# A nanobody against a Phytohabitans FeS cluster biogenesis domain

This site posed a problem of mixed chemistry: a binder had to cover a patch of leucine and valine side chains while also accommodating two arginines and an aspartate nearby. The target was an FeS cluster biogenesis domain-containing protein from Phytohabitans, possibly a single domain of it, and the binder was a 114-residue nanobody. All structures and binding effects described here, however plausible, were computed and not measured.

Target sequence: MVTLTDNAIGLIRRLTARPGVPDQAGLRIATGSGAGALTVGVVSGPLDGDHIVDSSGARVFLDAAAVRALDDKSLDAALQDGTVTFTVTDRPA

Starting nanobody: QVQLVESGGGLVQAEGSLRLSCLVSGDVSINPAIGWYRQAPGKQREFVARIDVFGDITYADSVRGRFTISKDNSKKTLYLQMGSLQPEDTAVYYCRLRSNNVYWGQGTQVTVSS

This is the structural model for those sequences.
Amino acid sequence: MVTLTDNAIGLIRRLTARPGVPDQAGLRIATGSGAGALTVGVVSGPLDGDHIVDSSGARVFLDAAAVRALDDKSLDAALQDGTVTFTVTDRPA
Amino acid sequence: QVQLVESGGGLVQAEGSLRLSCLVSGDVSINPAIGWYRQAPGKQREFVARIDVFGDITYADSVRGRFTISKDNSKKTLYLQMGSLQPEDTAVYYCRLRSNNVYWGQGTQVTVSS
Repeated sequence: MVTLTDNAIGLIRRLTARPGVPDQAGLRIATGSGAGALTVGVVSGPLDGDHIVDSSGARVFLDAAAVRALDDKSLDAALQDGTVTFTVTDRPA
Repeated sequence: QVQLVESGGGLVQAEGSLRLSCLVSGDVSINPAIGWYRQAPGKQREFVARIDVFGDITYADSVRGRFTISKDNSKKTLYLQMGSLQPEDTAVYYCRLRSNNVYWGQGTQVTVSS
């Protein structure tokens, strides 16, 4: 299963805590049209069939392909150029 | 697809004021950063002001205290209120939206005469 860094946990919590964002909101990760390509965005809640990961209040929703693609990976995040960017790396042993 | 359309540019005397608008349309990510850049003749495009994804505002030093950025989410419109305009503010002003991709408008000309 995907592991979130402390940076990712903090930034996801901050994104979903903004005024007007529903309590069930989270970061949704789905595999896009290309192999290994990820689409990432904050959504108001999970879609039917999403796998849900909650790491210290950071909610992440994954479709089935994303669950497989991110297995044993690390999700990191940083604030860059006014927006939050996400990166995926192999999780060190 | 995201489209940005700027308006409100024009010719103004030094020390005058203008308000620029940027209308955002299309399929917009729920976490965009949005802001203004400008390009004077013969110069590189430079940052003016931005509202980040958390709502925090940043200004270039050259405009701080004179320009005010704001947005109206219900109208999908970004604004730049420009005051105490100087000839050095003469440029094409571009709206920029950053999400997964970067989007630019086609720009609006601001000319400040001395």

Residues are numbered sequentially along each chain, not by an antibody scheme. In the starting model, the binder's CDR2 laid V53 and F54 against the nonpolar patch and paired D56 with target R14, while binder R50, R96 and R98 formed salt bridges with target D81. Each step was made on the best design so far, called the reference, and compared with it.

## Step 1: A33I

A33I enlarged a CDR1 alanine that rested against target G82. The prediction was that a binder given this edit would bind far worse.

The variant could not be placed on the target with confidence. Isoleucine branches right beside the backbone, and it may have crowded the close approach to the target's glycine loop. A33 stayed.

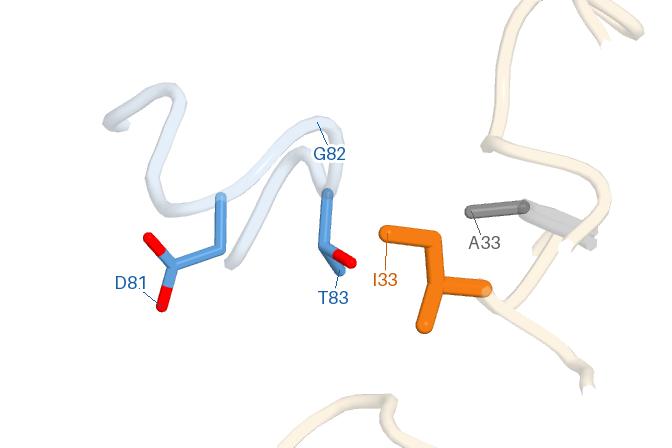
Binder edit A33I beside target D81, G82 and T83, with the old side chain in gray, the new one in orange and target residues in blue. Throughout, dashed lines are the polar contacts of just the one model drawn; the discussion ignores those that don't recur across predictions.

## Step 2: R50K/F54M

R50K/F54M changed two CDR2 residues. R50 had touched target D81 and G82, pairing with the aspartate, and F54 had lain among target L11, R14, L15, R18, L79 and V84. As a result of the pair, much predicted affinity was lost.

No reliable complex emerged. Lysine keeps the charge but lacks arginine's broad hydrogen-bonding head, and methionine keeps the nonpolar character but lacks a rigid ring. Either difference could have mattered, and neither edit was kept.

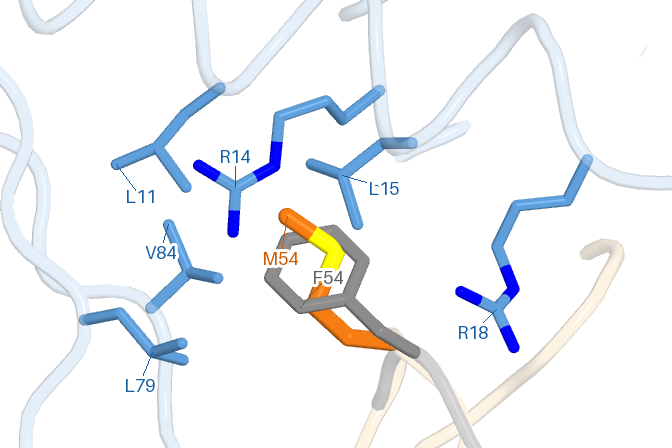
Binder edit F54M among target L11, R14, L15, R18, L79 and V84.

## Step 3: I30S

I30S put a small polar residue in CDR1, where isoleucine had only grazed target R18, V42 and V43. Placed in the reference, it shifted modelled binding favorably.

S30 made no consistent contact with the target, so the contacts did not explain the gain. Possibly a poorly buried isoleucine had hindered the loop more than it helped. I30S was carried forward.

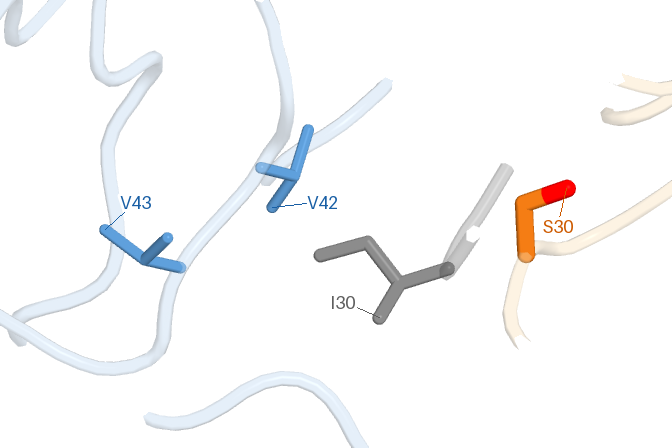
Binder edit I30S near target V42 and V43.

## Step 4: P32N

P32N replaced a CDR1 proline that had no lasting contact with the target. Given this edit, the binder was expected to bind better.

N32 only brushed target G82 and T83, but other contacts changed. Binder S30 gained a hydrogen bond to target R18, and the salt bridges from binder R50 and R96 to target D81, missing from the preceding model, returned. Binder V53 stopped packing against target G82. Proline restricts the backbone, so its removal may have let CDR1 settle more comfortably. The reference now carried I30S/P32N.

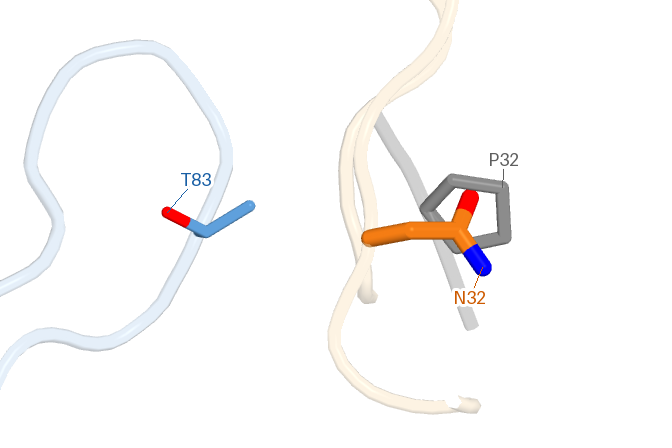
Binder edit P32N beside target T83.

## Step 5: F54D

F54D exchanged the CDR2 ring, then in contact with target L11, R14, L15, R18 and V84, for a short acid. The result was a large loss of computed affinity.

The model gave no dependable binding position. Although the target arginines might seem to invite an aspartate, the ring had also covered leucine and valine side chains. A carboxylate would probably leave these uncovered and be costly to strip of water. F54 was retained.

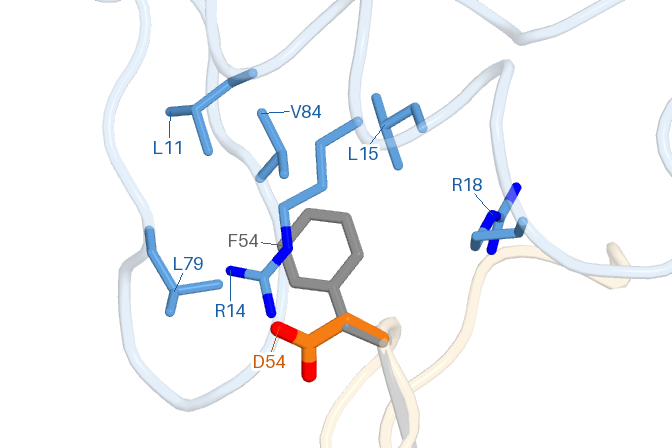
Binder edit F54D, overlaid on the reference's pose, among target L11, R14, L15, R18, L79 and V84.

## Step 6: S30T

S30T added a methyl group to the CDR1 serine whose hydrogen bonds, one involving backbone, reached target R18. In the reference, this edit left predicted binding about where it was.

T30 made the same bonds. The hydroxyl was preserved and the methyl apparently added nothing useful, so the reference kept serine.

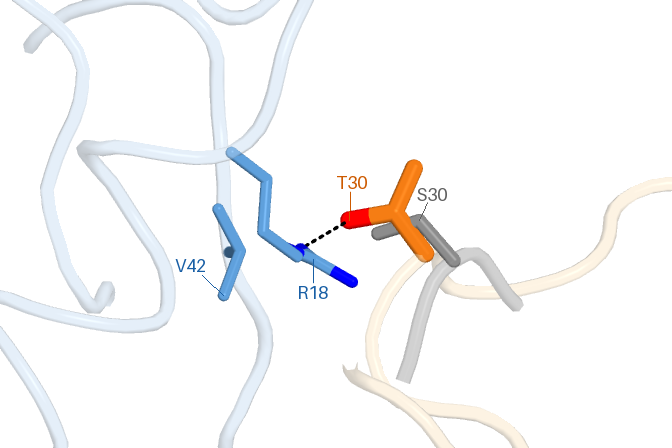
Binder edit S30T near target R18 and V42.

## Step 7: N31S/F54D

N31S/F54D shortened a CDR1 asparagine that hydrogen-bonded to the backbone of target V84, and again replaced the ring covering the patch around target L11 and L15. With both edits, the binder was predicted to bind far worse.

Its placement was too uncertain to assign contacts. F54D alone had produced a large loss, so this step said little about N31S. Both were dropped.

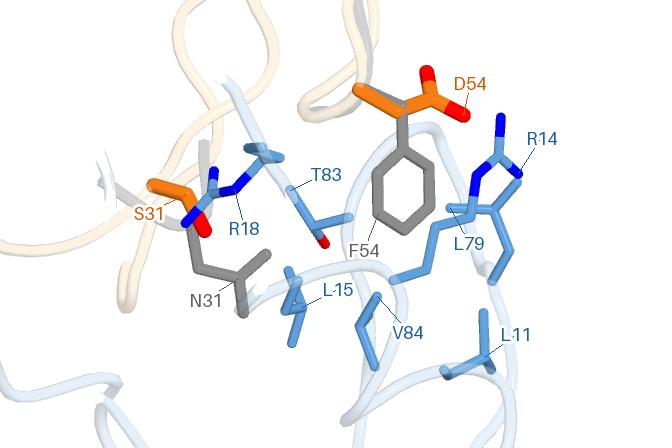
Binder edits N31S/F54D, overlaid on the reference's pose, with target L11, R14, L15, R18, L79, T83 and V84.

## Step 8: N31S/R98D

N31S/R98D combined the same edit beside target V84 with a charge reversal in CDR3. There R98 had lain against target D81 and T83, forming a salt bridge with the first and a hydrogen bond with the second. As a result of these edits, modelled affinity fell steeply.

Again no trustworthy complex was found. Repulsion between binder D98 and target D81 was a plausible cause, but N31S was never tried alone and may have contributed. The reference was unchanged.

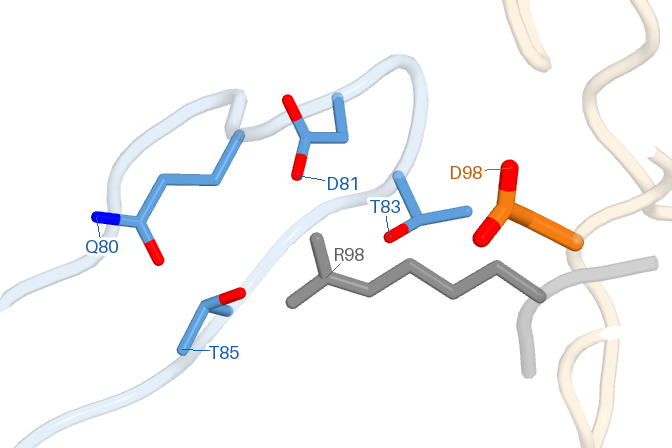
Binder edit R98D beside target Q80, D81, T83 and T85.

## Step 9: S30W/R50H

S30W/R50H replaced the CDR1 serine bonded to target R18 and the CDR2 arginine paired with target D81. Introduced into the reference, the pair shifted computed binding very unfavorably.

W30 spread over target V21, P22, V42 and V43, with backbone hydrogen bonds to target R18 and V42, but serine's other bond to R18 was gone. H50 lost the salt bridge and merely skimmed target G82. The added nonpolar contact apparently did not make up for the lost polar interactions, though this step could not divide the blame. Neither edit was kept.

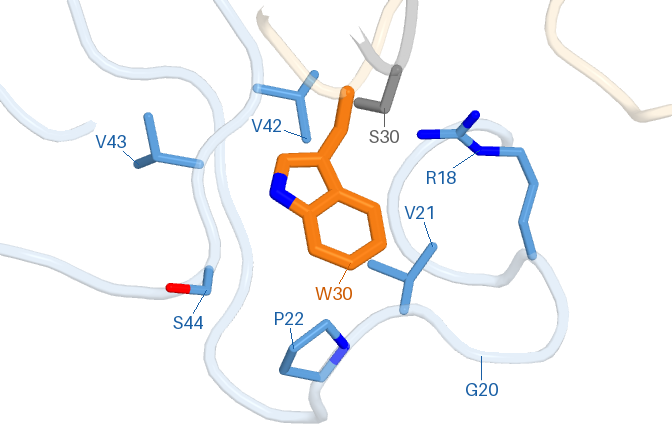
Binder edit S30W near target R18, V21, P22, V42 and V43.

## Step 10: R98L

R98L removed the charge from the CDR3 residue that had a salt bridge to target D81 and a hydrogen bond to target T83. A binder given this edit was expected to bind about as well as before.

L98 lost both polar interactions but still lay against both residues. This salt bridge therefore seemed dispensable, perhaps because binder R50 and R96 already paired with the same aspartate. R98 remained in the reference.

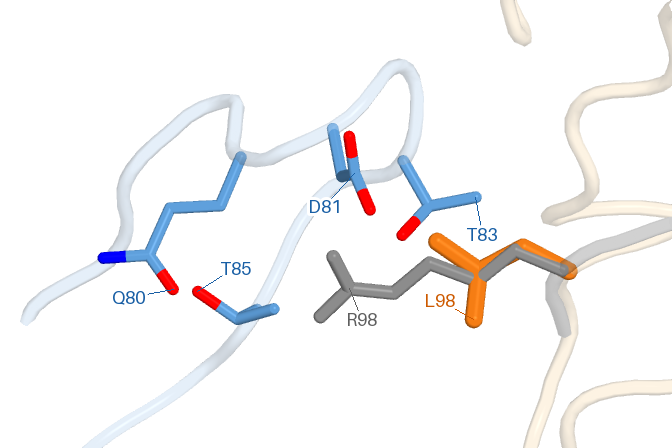
Binder edit R98L beside target Q80, D81, T83 and T85.

## Step 11: V53I

V53I added one carbon to a CDR2 valine that touched target T83 and made backbone hydrogen bonds with target R18 and G82. As a result, predicted affinity was lost.

I53 kept the contacts with target G82 and T83, but pressed against target R18 instead of bonding to it. Binder S30 also lost its bonds to that arginine. Binder N31 picked up one, and binder F54 reached target L79, evidently without compensating. The extra bulk probably disturbed the arrangement around the arginine. V53 stayed.

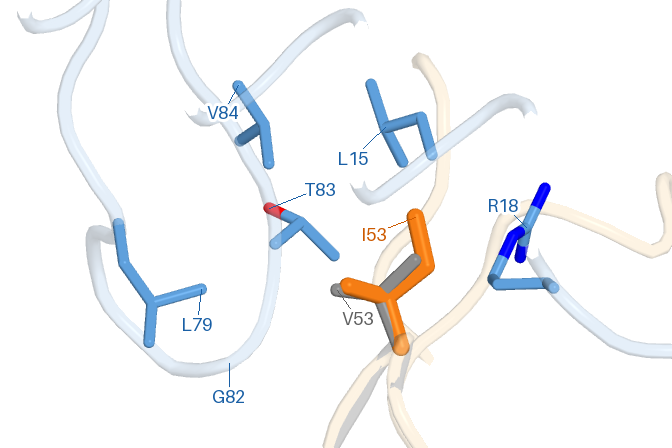
Binder edit V53I among target L15, R18, L79, G82, T83 and V84.

## Step 12: S30W

S30W, this time alone, replaced the serine that hydrogen-bonded to target R18. Placed in the reference, it shifted modelled binding unfavorably.

W30 leaned on target L15 and V42 and made no bonds to target R18, suggesting that those bonds were worth more than added bulk. The loss was smaller than in step 9, which implied that R50H had done further harm there. S30 was retained.

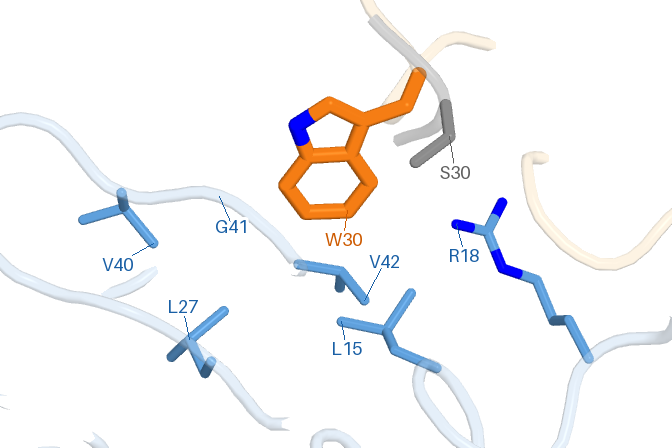
Binder edit S30W near target L15, R18, L27 and V42.

## Step 13: R98K/N101G

R98K/N101G altered two CDR3 residues: the arginine engaged with target D81 and T83, and an asparagine with no persistent target contact. Given the pair, the binder was predicted to bind better.

K98 still lay against both target residues and hydrogen-bonded to T83, though without the salt bridge. G101 made no regular contact. Elsewhere, binder N31 settled against target V84 and binder F54 against target L79. A slimmer side chain or a more flexible CDR3 may have improved the overall seating, but neither edit was isolated. Both joined the reference.

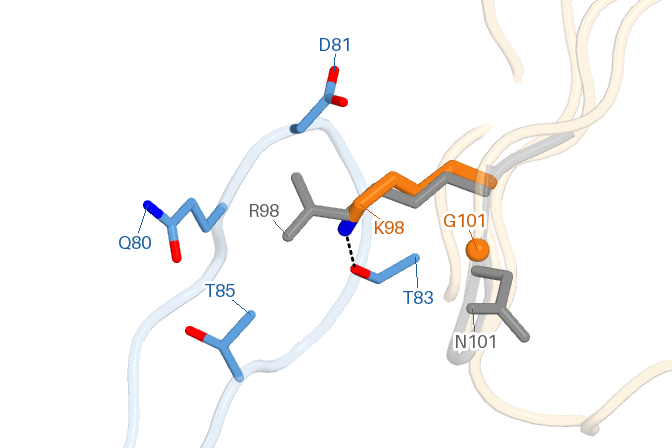
Binder edits R98K/N101G with target Q80, D81, T83 and T85.

## Step 14: D52P/F54L

D52P/F54L changed the CDR2 aspartate resting on target G82 and the ring spanning the nonpolar patch. With these edits came a large loss of computed affinity.

P52 still touched target G82. L54 reached target R14, L15, R18 and L79, but no longer L11 or V84. Binder V53 gained contact with target L15 and lost its backbone bond to target R18. Incomplete coverage by leucine, backbone strain from proline, or both could have been responsible. The pair was discarded.

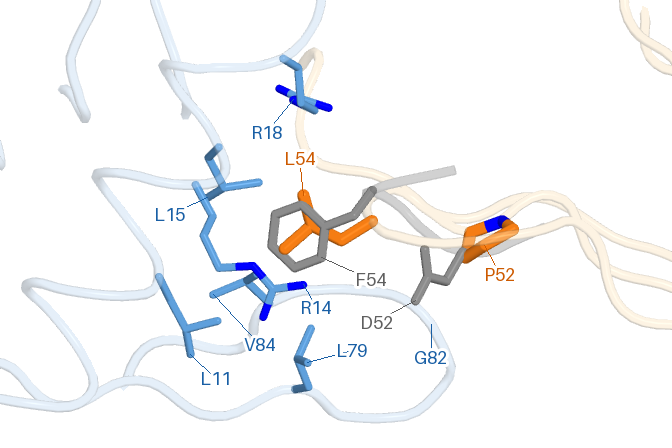
Binder edits D52P/F54L among target L11, R14, L15, R18, L79, G82 and V84.

## Step 15: N32P/K98R

N32P/K98R restored two starting residues. N32 had lightly touched target G82 and T83, while K98 had lain against target D81 and bonded to T83. Put into the reference, the reversions shifted predicted binding sharply for the worse.

R98 regained its salt bridge to target D81, which binder R50 also touched, and P32 made no stable contact. Binder S30 lost a hydrogen bond to target R18, and binder N31 lost both its bond and its packing with target V84. Together with step 4, this pointed to proline misaligning CDR1, although K98R may have shared the cost. N32 and K98 stayed.

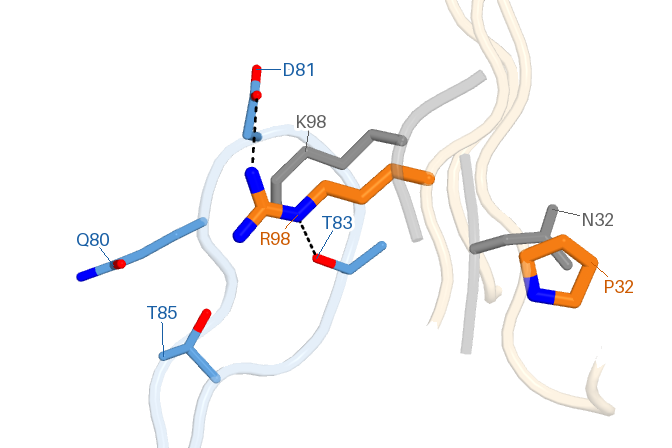
Binder edits N32P/K98R with target Q80, D81, T83 and T85.

## Step 16: V53F

V53F put an aromatic ring where valine had touched target T83 and formed backbone bonds with target R18 and G82. A binder given this edit was expected to bind far worse.

F53 contacted target L15, R18 and V84 and kept the bond to G82, but neither it nor binder S30 still hydrogen-bonded to target R18. As with V53I, a larger side chain seemed to gain packing at the expense of those bonds. Valine was kept.

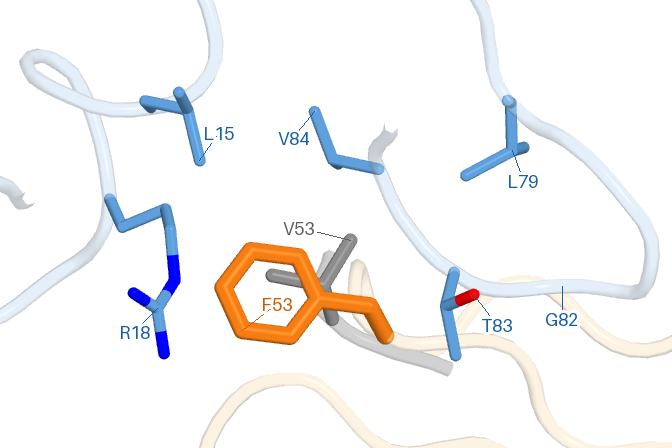
Binder edit V53F among target L15, R18, L79, G82, T83 and V84.

## Step 17: A33M

A33M lengthened the CDR1 alanine that sat against target G82. As a result, modelled affinity was neither appreciably gained nor lost.

M33 touched target D81, G82 and T83, and binder K98 gained a salt bridge to target D81, yet the added contacts brought no clear benefit. Flexible, unbranched methionine may have fitted where isoleucine could not, although the two were tried in different references. A33 was retained.

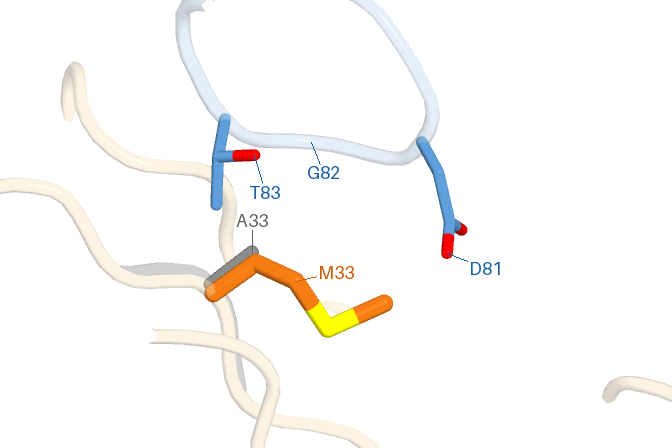
Binder edit A33M beside target D81, G82 and T83.

## The design carrying I30S/P32N/R98K/N101G

The best design overall came from step 13. It was predicted to bind far better than the starting nanobody, and its interface was modelled with confidence.

Final nanobody: QVQLVESGGGLVQAEGSLRLSCLVSGDVSSNNAIGWYRQAPGKQREFVARIDVFGDITYADSVRGRFTISKDNSKKTLYLQMGSLQPEDTAVYYCRLKSNGVYWGQGTQVTVSS

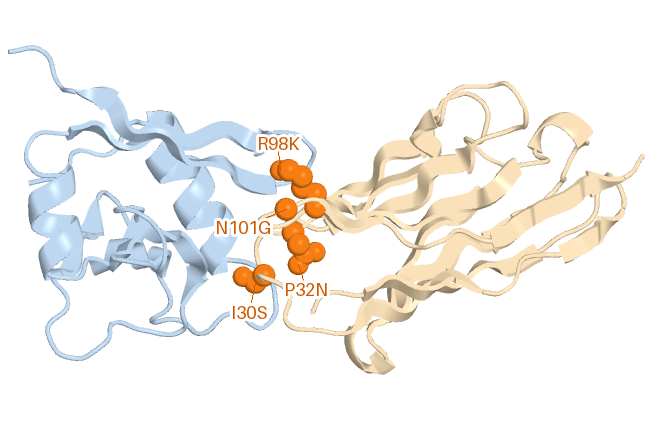
The whole final complex, with the target in pale blue, the binder in pale orange and the side chains that differ from the start as orange spheres.

## What this target wants from a binder

In CDR2, the predictions favored phenylalanine at binder position 54, covering target L11, L15, L79 and V84 alongside R14 and R18. Aspartate there was very costly, and methionine and leucine appeared only in pairs that fared badly. Position 53 suited valine, whose backbone bonded to target G82, while both larger residues disrupted the bonds to target R18. Binder D52 rested on target G82, and D56, never edited, paired with target R14.

In CDR1, they favored a small hydroxyl residue at 30, serine or threonine, bonding to target R18, and asparagine over proline at 32. Binder N31 held the backbone of target V84, though its importance was never isolated. Alanine sufficed at 33, where methionine was tolerated.

Around target D81, binder R96 supplied the final salt bridge, and position 98 accepted arginine, leucine or lysine, the last being favored in combination with G101. Binder R50 was not among the final contacts, but both pairs that replaced it did poorly, so keeping it was the cautious choice.

The predictions argued against an acid at 54 and probably at 98, added bulk at 53, tryptophan at 30, proline at 32 and isoleucine at 33. Extra nonpolar contact never improved predicted binding when it cost the hydrogen bonds to target R18.